# Mutations in a nanobody designed against an MPN domain-containing protein

The target is an MPN domain-containing protein from Eubacterium.

Target sequence: MYREVLCVINFNSKLQPINFNLASIGAINYAIASPREVLKSAILLNAANMMILHNHPSNILEPSKEDIKTTAKMIDICNLMDIPLLDHIIVGPEKGRYFSMRDKKLVDFRKSSAYSTA

Starting nanobody, numbered sequentially along the chain: QVQLVESGGGLVQAGGSLRLSCAASGFTFSTAIMHWYRQAPGKEREWVAAISPSSGYTHYADSVKGRFTISRDNAKNTVYLQMNSLKPEDTAVYYCNVTRLDLESFQPDYWGQGTQVTVSS

In silico complex, binder last:
Amino acid sequence: MYREVLCVINFNSKLQPINFNLASIGAINYAIASPREVLKSAILLNAANMMILHNHPSNILEPSKEDIKTTAKMIDICNLMDIPLLDHIIVGPEKGRYFSMRDKKLVDFRKSSAYSTA
Amino acid sequence: QVQLVESGGGLVQAGGSLRLSCAASGFTFSTAIMHWYRQAPGKEREWVAAISPSSGYTHYADSVKGRFTISRDNAKNTVYLQMNSLKPEDTAVYYCNVTRLDLESFQPDYWGQGTQVTVSS
């Protein structure tokens, strides 16, 4: 696959995928700019959580500054809607290589506690 | 070809502990969501626990919360289920299962032979 592709994966509470939504073909940063469209699918499917999976055809897996900024914004919006974004995973053409924004602690995916316990 | 091989089951007294292992091959383990299921005789297969690729997110069935812990070792392509405070109701064949996060392939469910856990009262 030679273009950047972003997929939003909706999960039930058991981390079983409900669907894979193709959210963008081409310029990936442009596609995440619309949280409304991402959340519309999750709400209609009664998703419990989401993940973002996207590829870098270059096999340079580190996220851009815009990827990080957009992911942080999406985390906040998803937590407000009580459909947490669990991770943003970047893959390349080489199998077995991946970059997890949660694992690398680039953004705080744990903000959902503000709305679950209060 | 996907292979999932469960081990570590056995007979244990109520209140005891067991650690199950699942050795995985034939797919990219490091980006996969791993699950444990169990099936008692005459019952439907029941989901038990799940773990994200990074191990940063885990989730458990209500019946096992606080007693069971799922973990993974990506270097060994292995997922574990630590089972503490076992009850006779936990008696079942335990299976691991995989959800692959692969943009380019669809894969059907695969189930191994499982490992028997028997908890005597």
């Amino acid at each position: 696959m030679y273009r950047e592709v972003l997929c939003v994966i909706n999960f039930n509470s058991k981390l079983q995928p409900i669907n894979f939504n193709l959210a963008s073909i081409g310029a990936i940063n442009y596609a995440i700019a619309s949280p409304r469209e991402v959340l519309k699918s999750a709400i209609l499917l009664n998703a419990a959580n989401m993940m973002i999976l996207h590829n870098h055809p270059s096999n340079i897996l580190e996220p851009s500054k815009e990827d990080i900024k957009t992911t942080a914004k999406m985390i906040d919006i998803c937590n407000l809607m009580d459909i947490p974004l669990l991770d943003h995973i970047i893959v390349g053409p080489e199998k077995g290589r991946y970059f997890s924004m949660r694992d690398k602690k680039l953004v705080d995916f744990r903000k959902s506690s503000a709305y679950s316990t209060a | 070809q996907v292979q999932l091989v469960e081990s570590g089951g056995g007979l244990v007294q109520a209140g005891g502990s067991l650690r199950l292992s699942c050795a995985a091959s034939g797919f990219t383990f490091s980006t996969a969501i791993m699950h444990w299921y169990r099936q008692a005789p005459g019952k439907e297969r029941e989901w038990v626990a799940a773990i994200s690729p990074s191990s940063g997110y885990t989730h458990y069935a209500d019946s096992v919360k606080g007693r069971f812990t799922i973990s993974r070792d990506n270097a060994k392509n292995t997922v574990y289920l630590q089972m503490n405070s076992l009850k006779p109701e936990d008696t079942a064949v335990y299976y691991c299962n995989v959800t692959r996060l692969d943009l380019e392939s669809f894969q059907p469910d695969y189930w191994g032979q499982g490992t028997q856990v028997t908890v005597s009262s």

All structures and binding effects described here come from computation rather than experiment.

## A50V and S52V

The first candidate combines A50V and S52V in CDR2, and its predicted binding is weaker than that of the starting design. Originally, A50 rests against target L15, while S52 only grazes target L15 and M51. With both valines present, no reliable binding arrangement emerges. Their branched side chains may need more room than these sites offer, though either could be responsible. The starting design is retained.

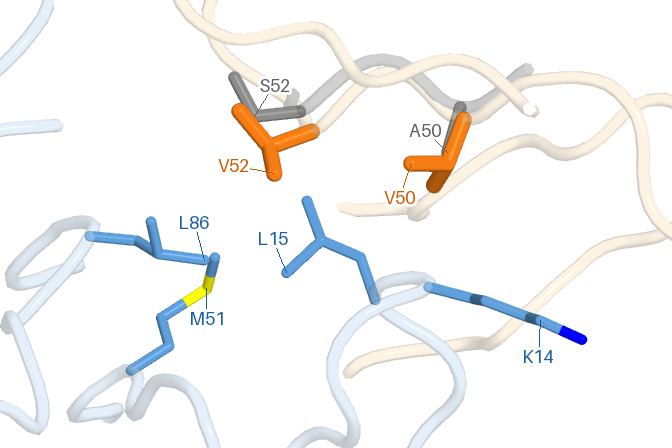
A50V and S52V near target K14, L15, M51 and L86, with old side chains in gray, new ones in orange and target residues in blue. Dashes in these pictures mark polar contacts in a single prediction; the text counts only contacts that most of the models share.

## S30D and Y57L

Pairing S30D in CDR1 with Y57L in CDR2 also lowers predicted affinity. S30 hydrogen-bonds to the backbone of target G96 and touches target Y98, while the Y57 ring lies against target L15 and L86. The candidate adds a charge at one site and removes a ring at the other. It cannot be placed confidently on the target, so the two effects remain unresolved, and neither mutation is kept.

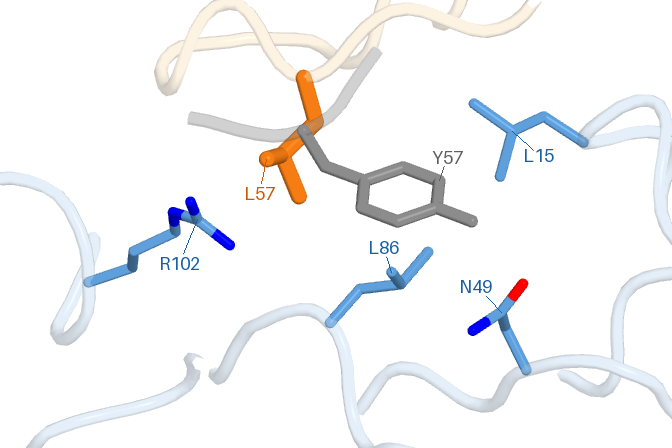
Y57L beside target L15, N49, L86 and R102.

## T28L and L103D

With T28L in CDR1 and L103D in CDR3, predicted binding is essentially unchanged. Leucine at 28 keeps the contact with target G96 and extends to Y98. Aspartate at 103 gives up the leucine's packing against target L53 and N55. The nanobody also shifts, bringing its F106 against target I9. Gains and losses may cancel, and the starting design remains the best so far.

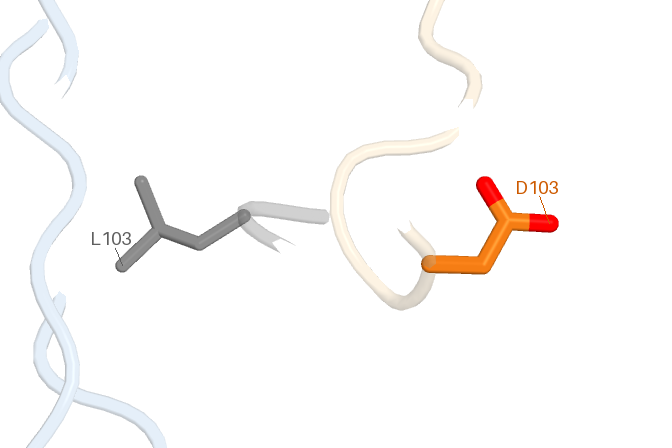
L103D, with the old binder laid onto the new pose and no target residue close enough to be drawn.

## T31I and Q107F

The combination of T31I in CDR1 and Q107F in CDR3 makes predicted binding much stronger. Whereas T31 touches only target Y98, isoleucine reaches both Y98 and I89. Q107 has no lasting partner, but phenylalanine settles against target P17. In CDR2, S54 gains target R102, Y57 exchanges target L15 for P84, and H59 picks up L15.

Both mutations replace a polar side chain with a hydrophobic one beside nonpolar target surface. Burying that surface plausibly explains the gain, although this candidate cannot apportion it. Both are carried forward in the new best design so far.

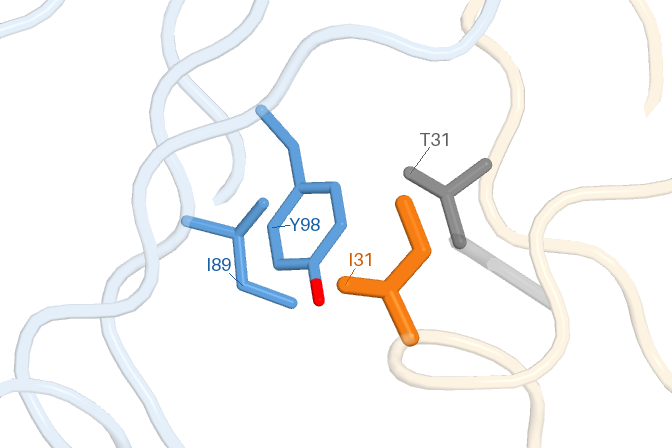
T31I next to target I89 and Y98.

## I51W and Y57S

Predicted affinity falls when I51W and Y57S are introduced into CDR2. I51 only brushes target L15, and the larger tryptophan finds no steady contact. Serine at 57 loses the tyrosine's packing on target P84 and L86, presumably because it is too short. Although binder S54 now touches L86, H35 loses its hydrogen bond to the target K14 backbone and P53 leaves target M51. The pair is discarded.

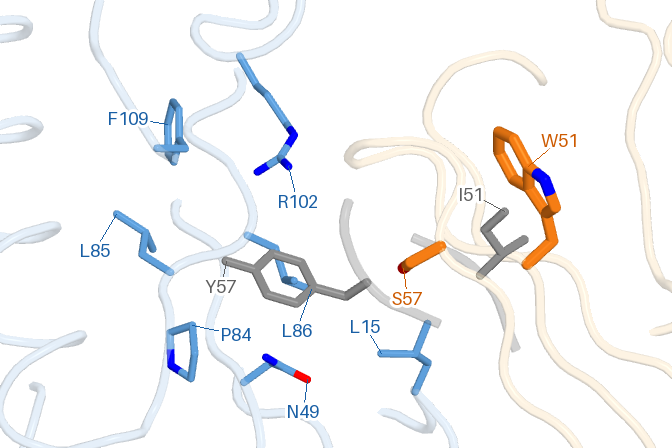
I51W and Y57S, with target residues including L15, P84 and L86.

## T99D and E104D

The CDR3 mutations T99D and E104D give weaker predicted binding. Position 99 still touches target P17, but now sets a carboxylate against a nonpolar ring. At 104, the charge is preserved yet the salt bridge to target K95 disappears, probably because aspartate has less reach. The backbone of binder S30 gains a hydrogen bond to target R102, while S30 loses target Y98 and P53 loses target M51. Neither mutation is retained.

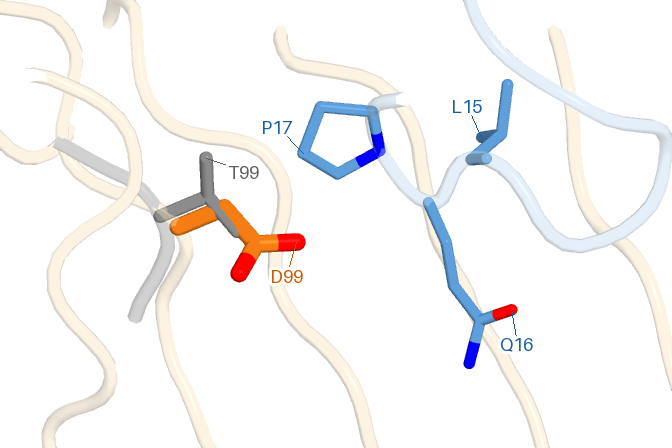
T99D near target L15, Q16 and P17.

## S30G

On its own, S30G in CDR1 raises predicted affinity. In the best design so far, the serine both packs against target Y98 and hydrogen-bonds to it, whereas glycine makes only glancing contact. Elsewhere, binder F107 gains target I9 and F20, and H35 loses its packing on target Q16.

The local contacts do not explain the improvement. One possibility is that glycine, lacking a side chain and allowing more backbone conformations, lets the nanobody seat its CDR3 more fully. S30G joins T31I and Q107F in the best design so far.

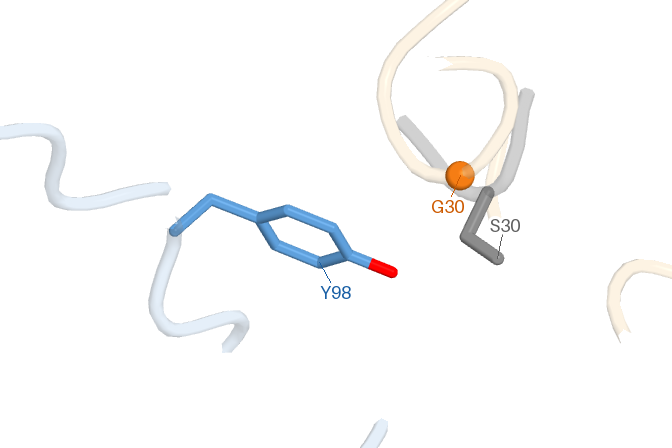
S30G beside target Y98.

## Y57M and F106Y

A candidate carrying Y57M in CDR2 and F106Y in CDR3 has lower predicted affinity. Methionine keeps target L86 and trades P84 for L15. F106 packs against target F20, but tyrosine holds no steady contact, perhaps because its hydroxyl is poorly suited to that hydrophobic surface. The loss could arise at either site, and both mutations are dropped.

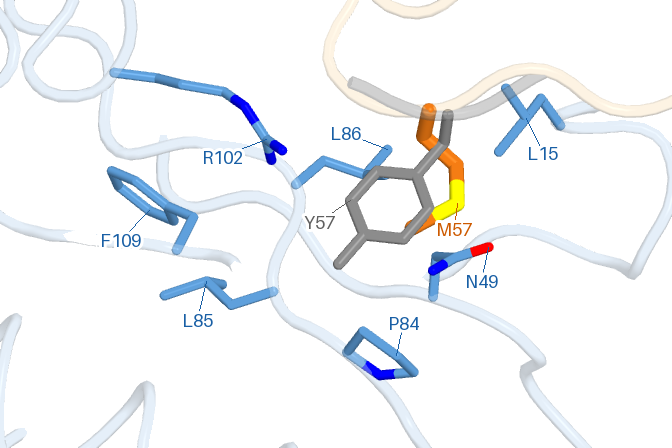
Y57M among target residues including L15, P84 and L86.

## F107L

The single CDR3 mutation F107L weakens predicted binding. Phenylalanine spans target I9, P17 and F20, and leucine maintains none of these contacts, although binder L101 gains target F11. Hydrophobicity alone therefore seems insufficient here, and the reach and flat face of the ring probably matter. F107 stays.

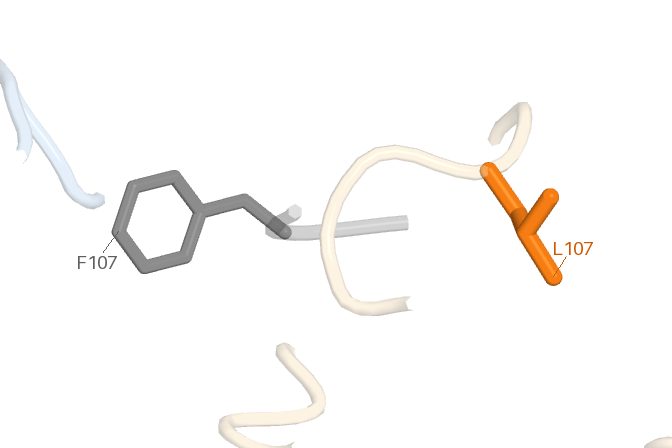
F107L, with the old binder superimposed on the new pose and no target residue near enough to show.

## P53L and T99E

Introducing P53L in CDR2 and T99E in CDR3 lowers predicted affinity. Leucine loses the proline's contact with target M51 and removes a constraint on the loop backbone. Glutamate, like aspartate before it, stays against target P17, which offers no countercharge. Binder H35 and S55 gain target Q16 and R102, respectively, but Y57 loses target P84 and H59 loses a hydrogen bond to target N49. The candidate is set aside.

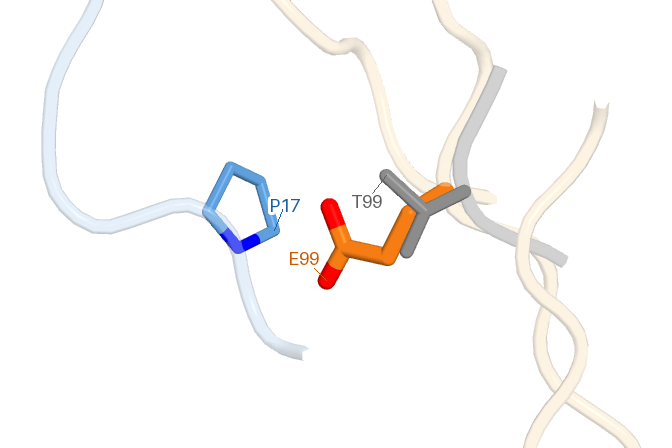
T99E against target P17.

## Y57F

Y57F in CDR2 leaves predicted affinity about the same. Without the hydroxyl, the ring still packs on target L86 but no longer touches P84. This suggests that the hydroxyl and the P84 contact contribute little in this background, and that the ring is the useful part. The best design so far keeps its tyrosine.

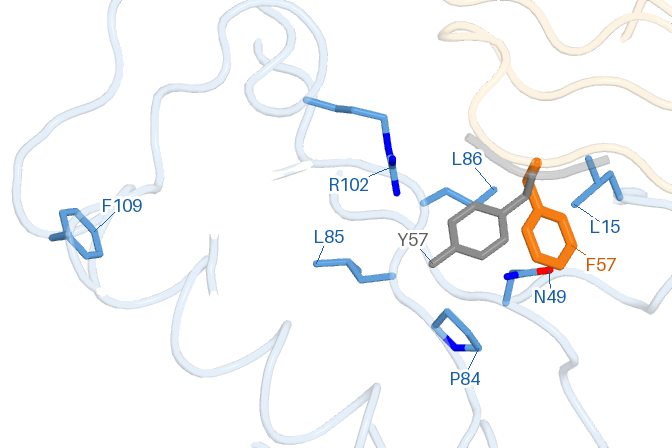
Y57F near target N49, P84 and L86.

## I31N and H35N

Predicted binding is much weaker with I31N and H35N, both in CDR1. I31 normally covers target I89 and Y98, while H35 touches target L15 and hydrogen-bonds to the K14 backbone. The candidate yields no dependable model of the complex. Asparagine is probably too polar for the first site and may be too short for the second, so two separate anchors could be failing together. Neither mutation is kept.

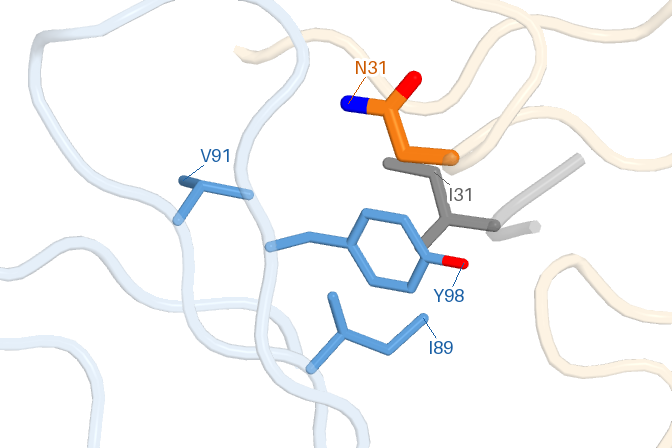
I31N facing target I89, V91 and Y98.

## G30I

G30I alone, in CDR1, sharply lowers predicted affinity. Isoleucine packs on target Y98, which glycine only skims, so the added contact does not account for the result. A bulky, β-branched residue may restrict the loop or hinder its approach to the target. That interpretation fits the order of glycine, then serine, then isoleucine at this position. Glycine is retained.

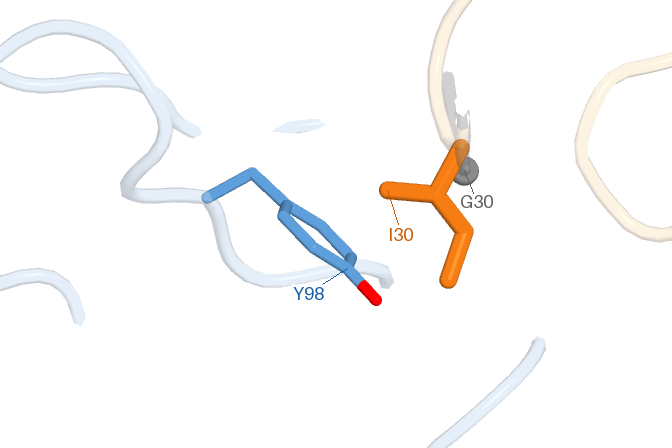
G30I alongside target Y98.

## S54Y and L101F

Together, S54Y in CDR2 and L101F in CDR3 weaken predicted binding. Tyrosine keeps the serine's contact with target R102 and adds packing and a hydrogen bond to D87. Phenylalanine keeps the leucine's contact with target M51 and adds I9 and F11. Binder H35 and F107 also gain contacts.

However, binder P53 loses target M51, Y57 loses target P84, and H59 loses its hydrogen bond to target N49. The larger rings may win their contacts by displacing CDR2 from a better fit. The pair is not adopted.

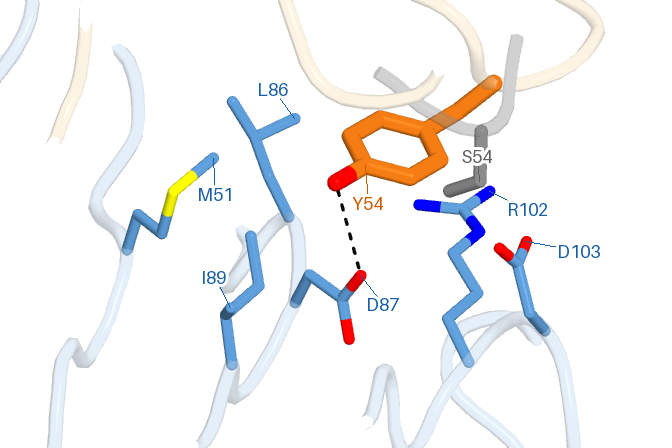
S54Y with target residues including D87 and R102.

## H35V and L101M

The candidate with H35V in CDR1 and L101M in CDR3 shows lower predicted affinity. Valine cannot reproduce the histidine's hydrogen bond to the target K14 backbone, and it also loses target L15. Framework W47 takes over the bond to K14, while methionine at 101 moves from target M51 to I9 and F11. These replacements apparently fail to compensate, and both mutations are discarded.

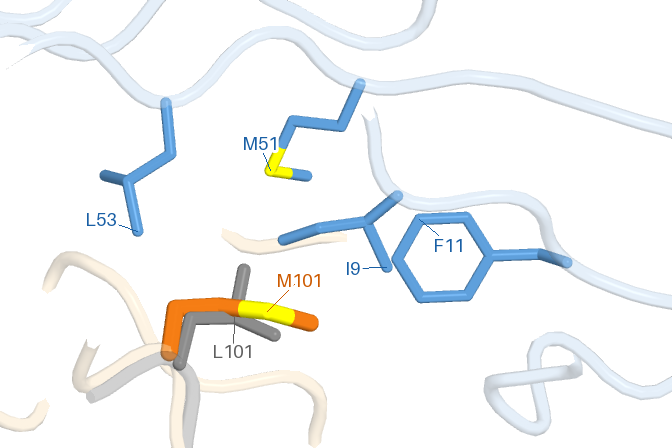
L101M near target I9, F11, M51 and L53.

## G30I and F107M

Combining G30I in CDR1 with F107M in CDR3 makes predicted binding far weaker. Isoleucine again presses on target Y98, and methionine fails to hold the phenylalanine's contacts with target I9, P17 and F20. Binder T28, Y57 and H59 lose contacts as well. Because G30I causes a large drop by itself, the cost of methionine cannot be judged. The best design so far is unchanged.

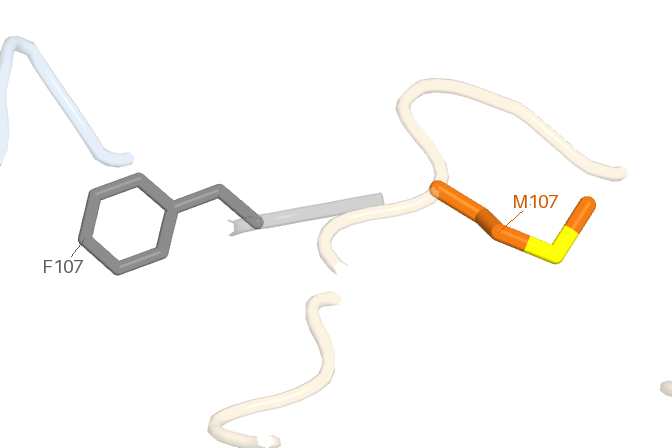
F107M, with the old binder overlaid on the new pose and no target residue within drawing distance.

## Y57R and F107V

Predicted affinity is lower with Y57R in CDR2 and F107V in CDR3. Arginine keeps target L86 but loses P84, and brings a charge to a hydrophobic contact. Valine, like leucine earlier, loses target I9, P17 and F20, while binder L101 again gains target F11. The resemblance to F107L suggests that removing the ring at 107 could be enough to explain the decline. Neither mutation is carried forward.

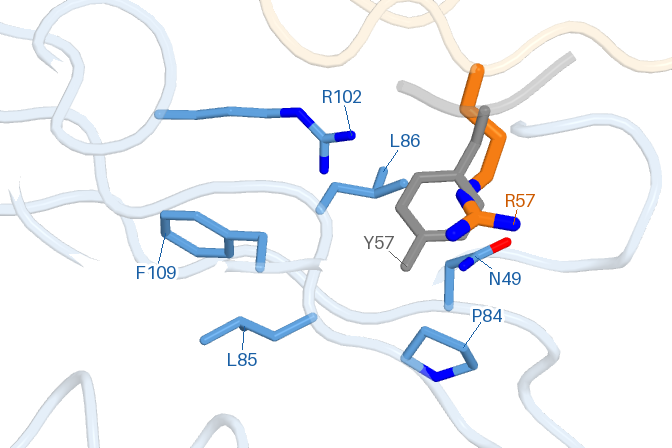
Y57R near target N49, P84, L86 and R102.

## G30D and I31A

The adjacent CDR1 mutations G30D and I31A give much lower predicted affinity. Aspartate adds bulk and charge where glycine lightly touches target Y98, and alanine removes most of the side chain that covers target I89 and Y98. As with the earlier candidate containing D30, no credible pose is found. Either mutation could destabilize this contact, and both are rejected.

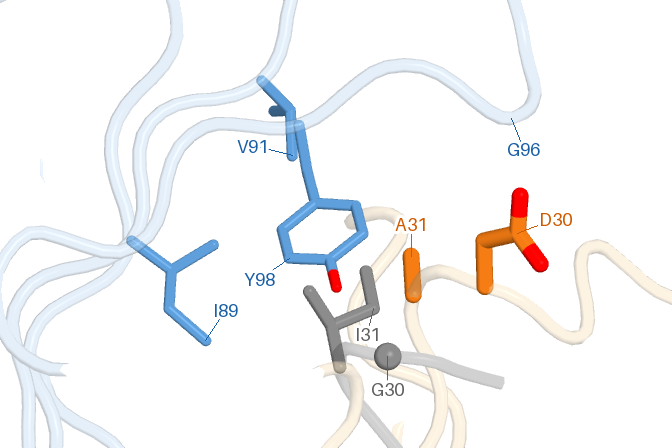
G30D and I31A near target I89, V91, G96 and Y98.

## I33L and H59V

With I33L in CDR1 and H59V in CDR2, predicted binding is stronger. Leucine preserves the isoleucine's contact with target F11 and adds L15. Valine gives up the histidine's hydrogen bonds to target N49 and the S13 backbone, along with its packing on S13 and L15, and rests against target K14 instead. Binder Y57 leaves target P84, gains L15 and takes over the bond to N49, while H35 gains a hydrogen bond to the L15 backbone.

Closer enclosure of target L15 may outweigh the lost polar contacts, though neither mutation is tested alone. Both are kept.

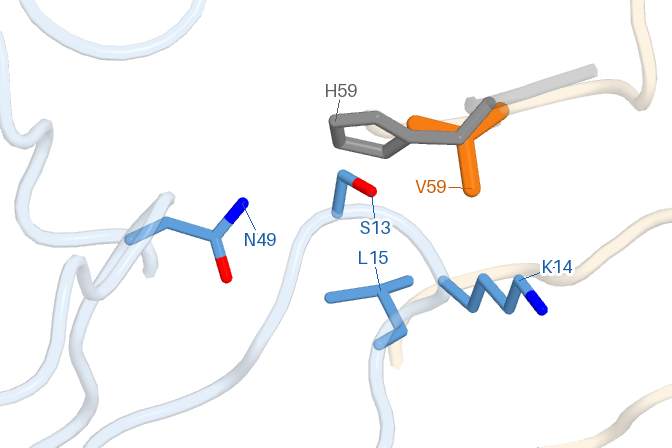
H59V beside target S13, K14, L15 and N49.

## The resulting design and what the target favors

The best design overall carries S30G, T31I, I33L, H59V and Q107F. Its predicted binding is much stronger than that of the starting nanobody, and its interface is modelled with confidence.

Final sequence: QVQLVESGGGLVQAGGSLRLSCAASGFTFGIALMHWYRQAPGKEREWVAAISPSSGYTVYADSVKGRFTISRDNAKNTVYLQMNSLKPEDTAVYYCNVTRLDLESFFPDYWGQGTQVTVSS

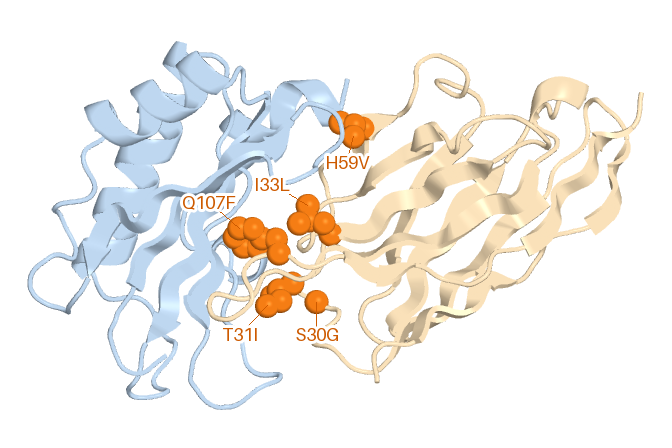
The final complex, with the target in pale blue, the binder in pale orange and side chains that differ from the start as orange spheres.

The predictions favor hydrophobic side chains of matching shape on three parts of the target. Target I89 and Y98 suit an isoleucine at binder position 31, with glycine beside it at 30. Target I9, P17 and F20 suit phenylalanine at 107, supported by F106. Target L15 is enclosed by binder L33, H35, A50 and Y57, with V59 and W47 against the neighboring K14. At 57, either tyrosine or phenylalanine serves in the background tested, although the final design uses the hydroxyl to bond to target N49.

Around these patches, the final model places binder P53 on target M51 and I89, and L103 on target C7, L53 and N55. Polar anchors join binder H35 to the target L15 backbone, T28 to the G96 backbone and Y37 to Q16, and binder D102 forms a salt bridge with target K95.

The clearest things to avoid are a bulky residue at binder position 30 and loss of the ring at 107. With less certainty, because the mutations come in pairs, the predictions also disfavor small or polar residues at 31, replacement of H35, acidic residues at 99, nonaromatic residues at 57 and enlargement of positions 50 to 54. Additional contacts appear to help only when the loops can make them without disturbing the rest of the fit.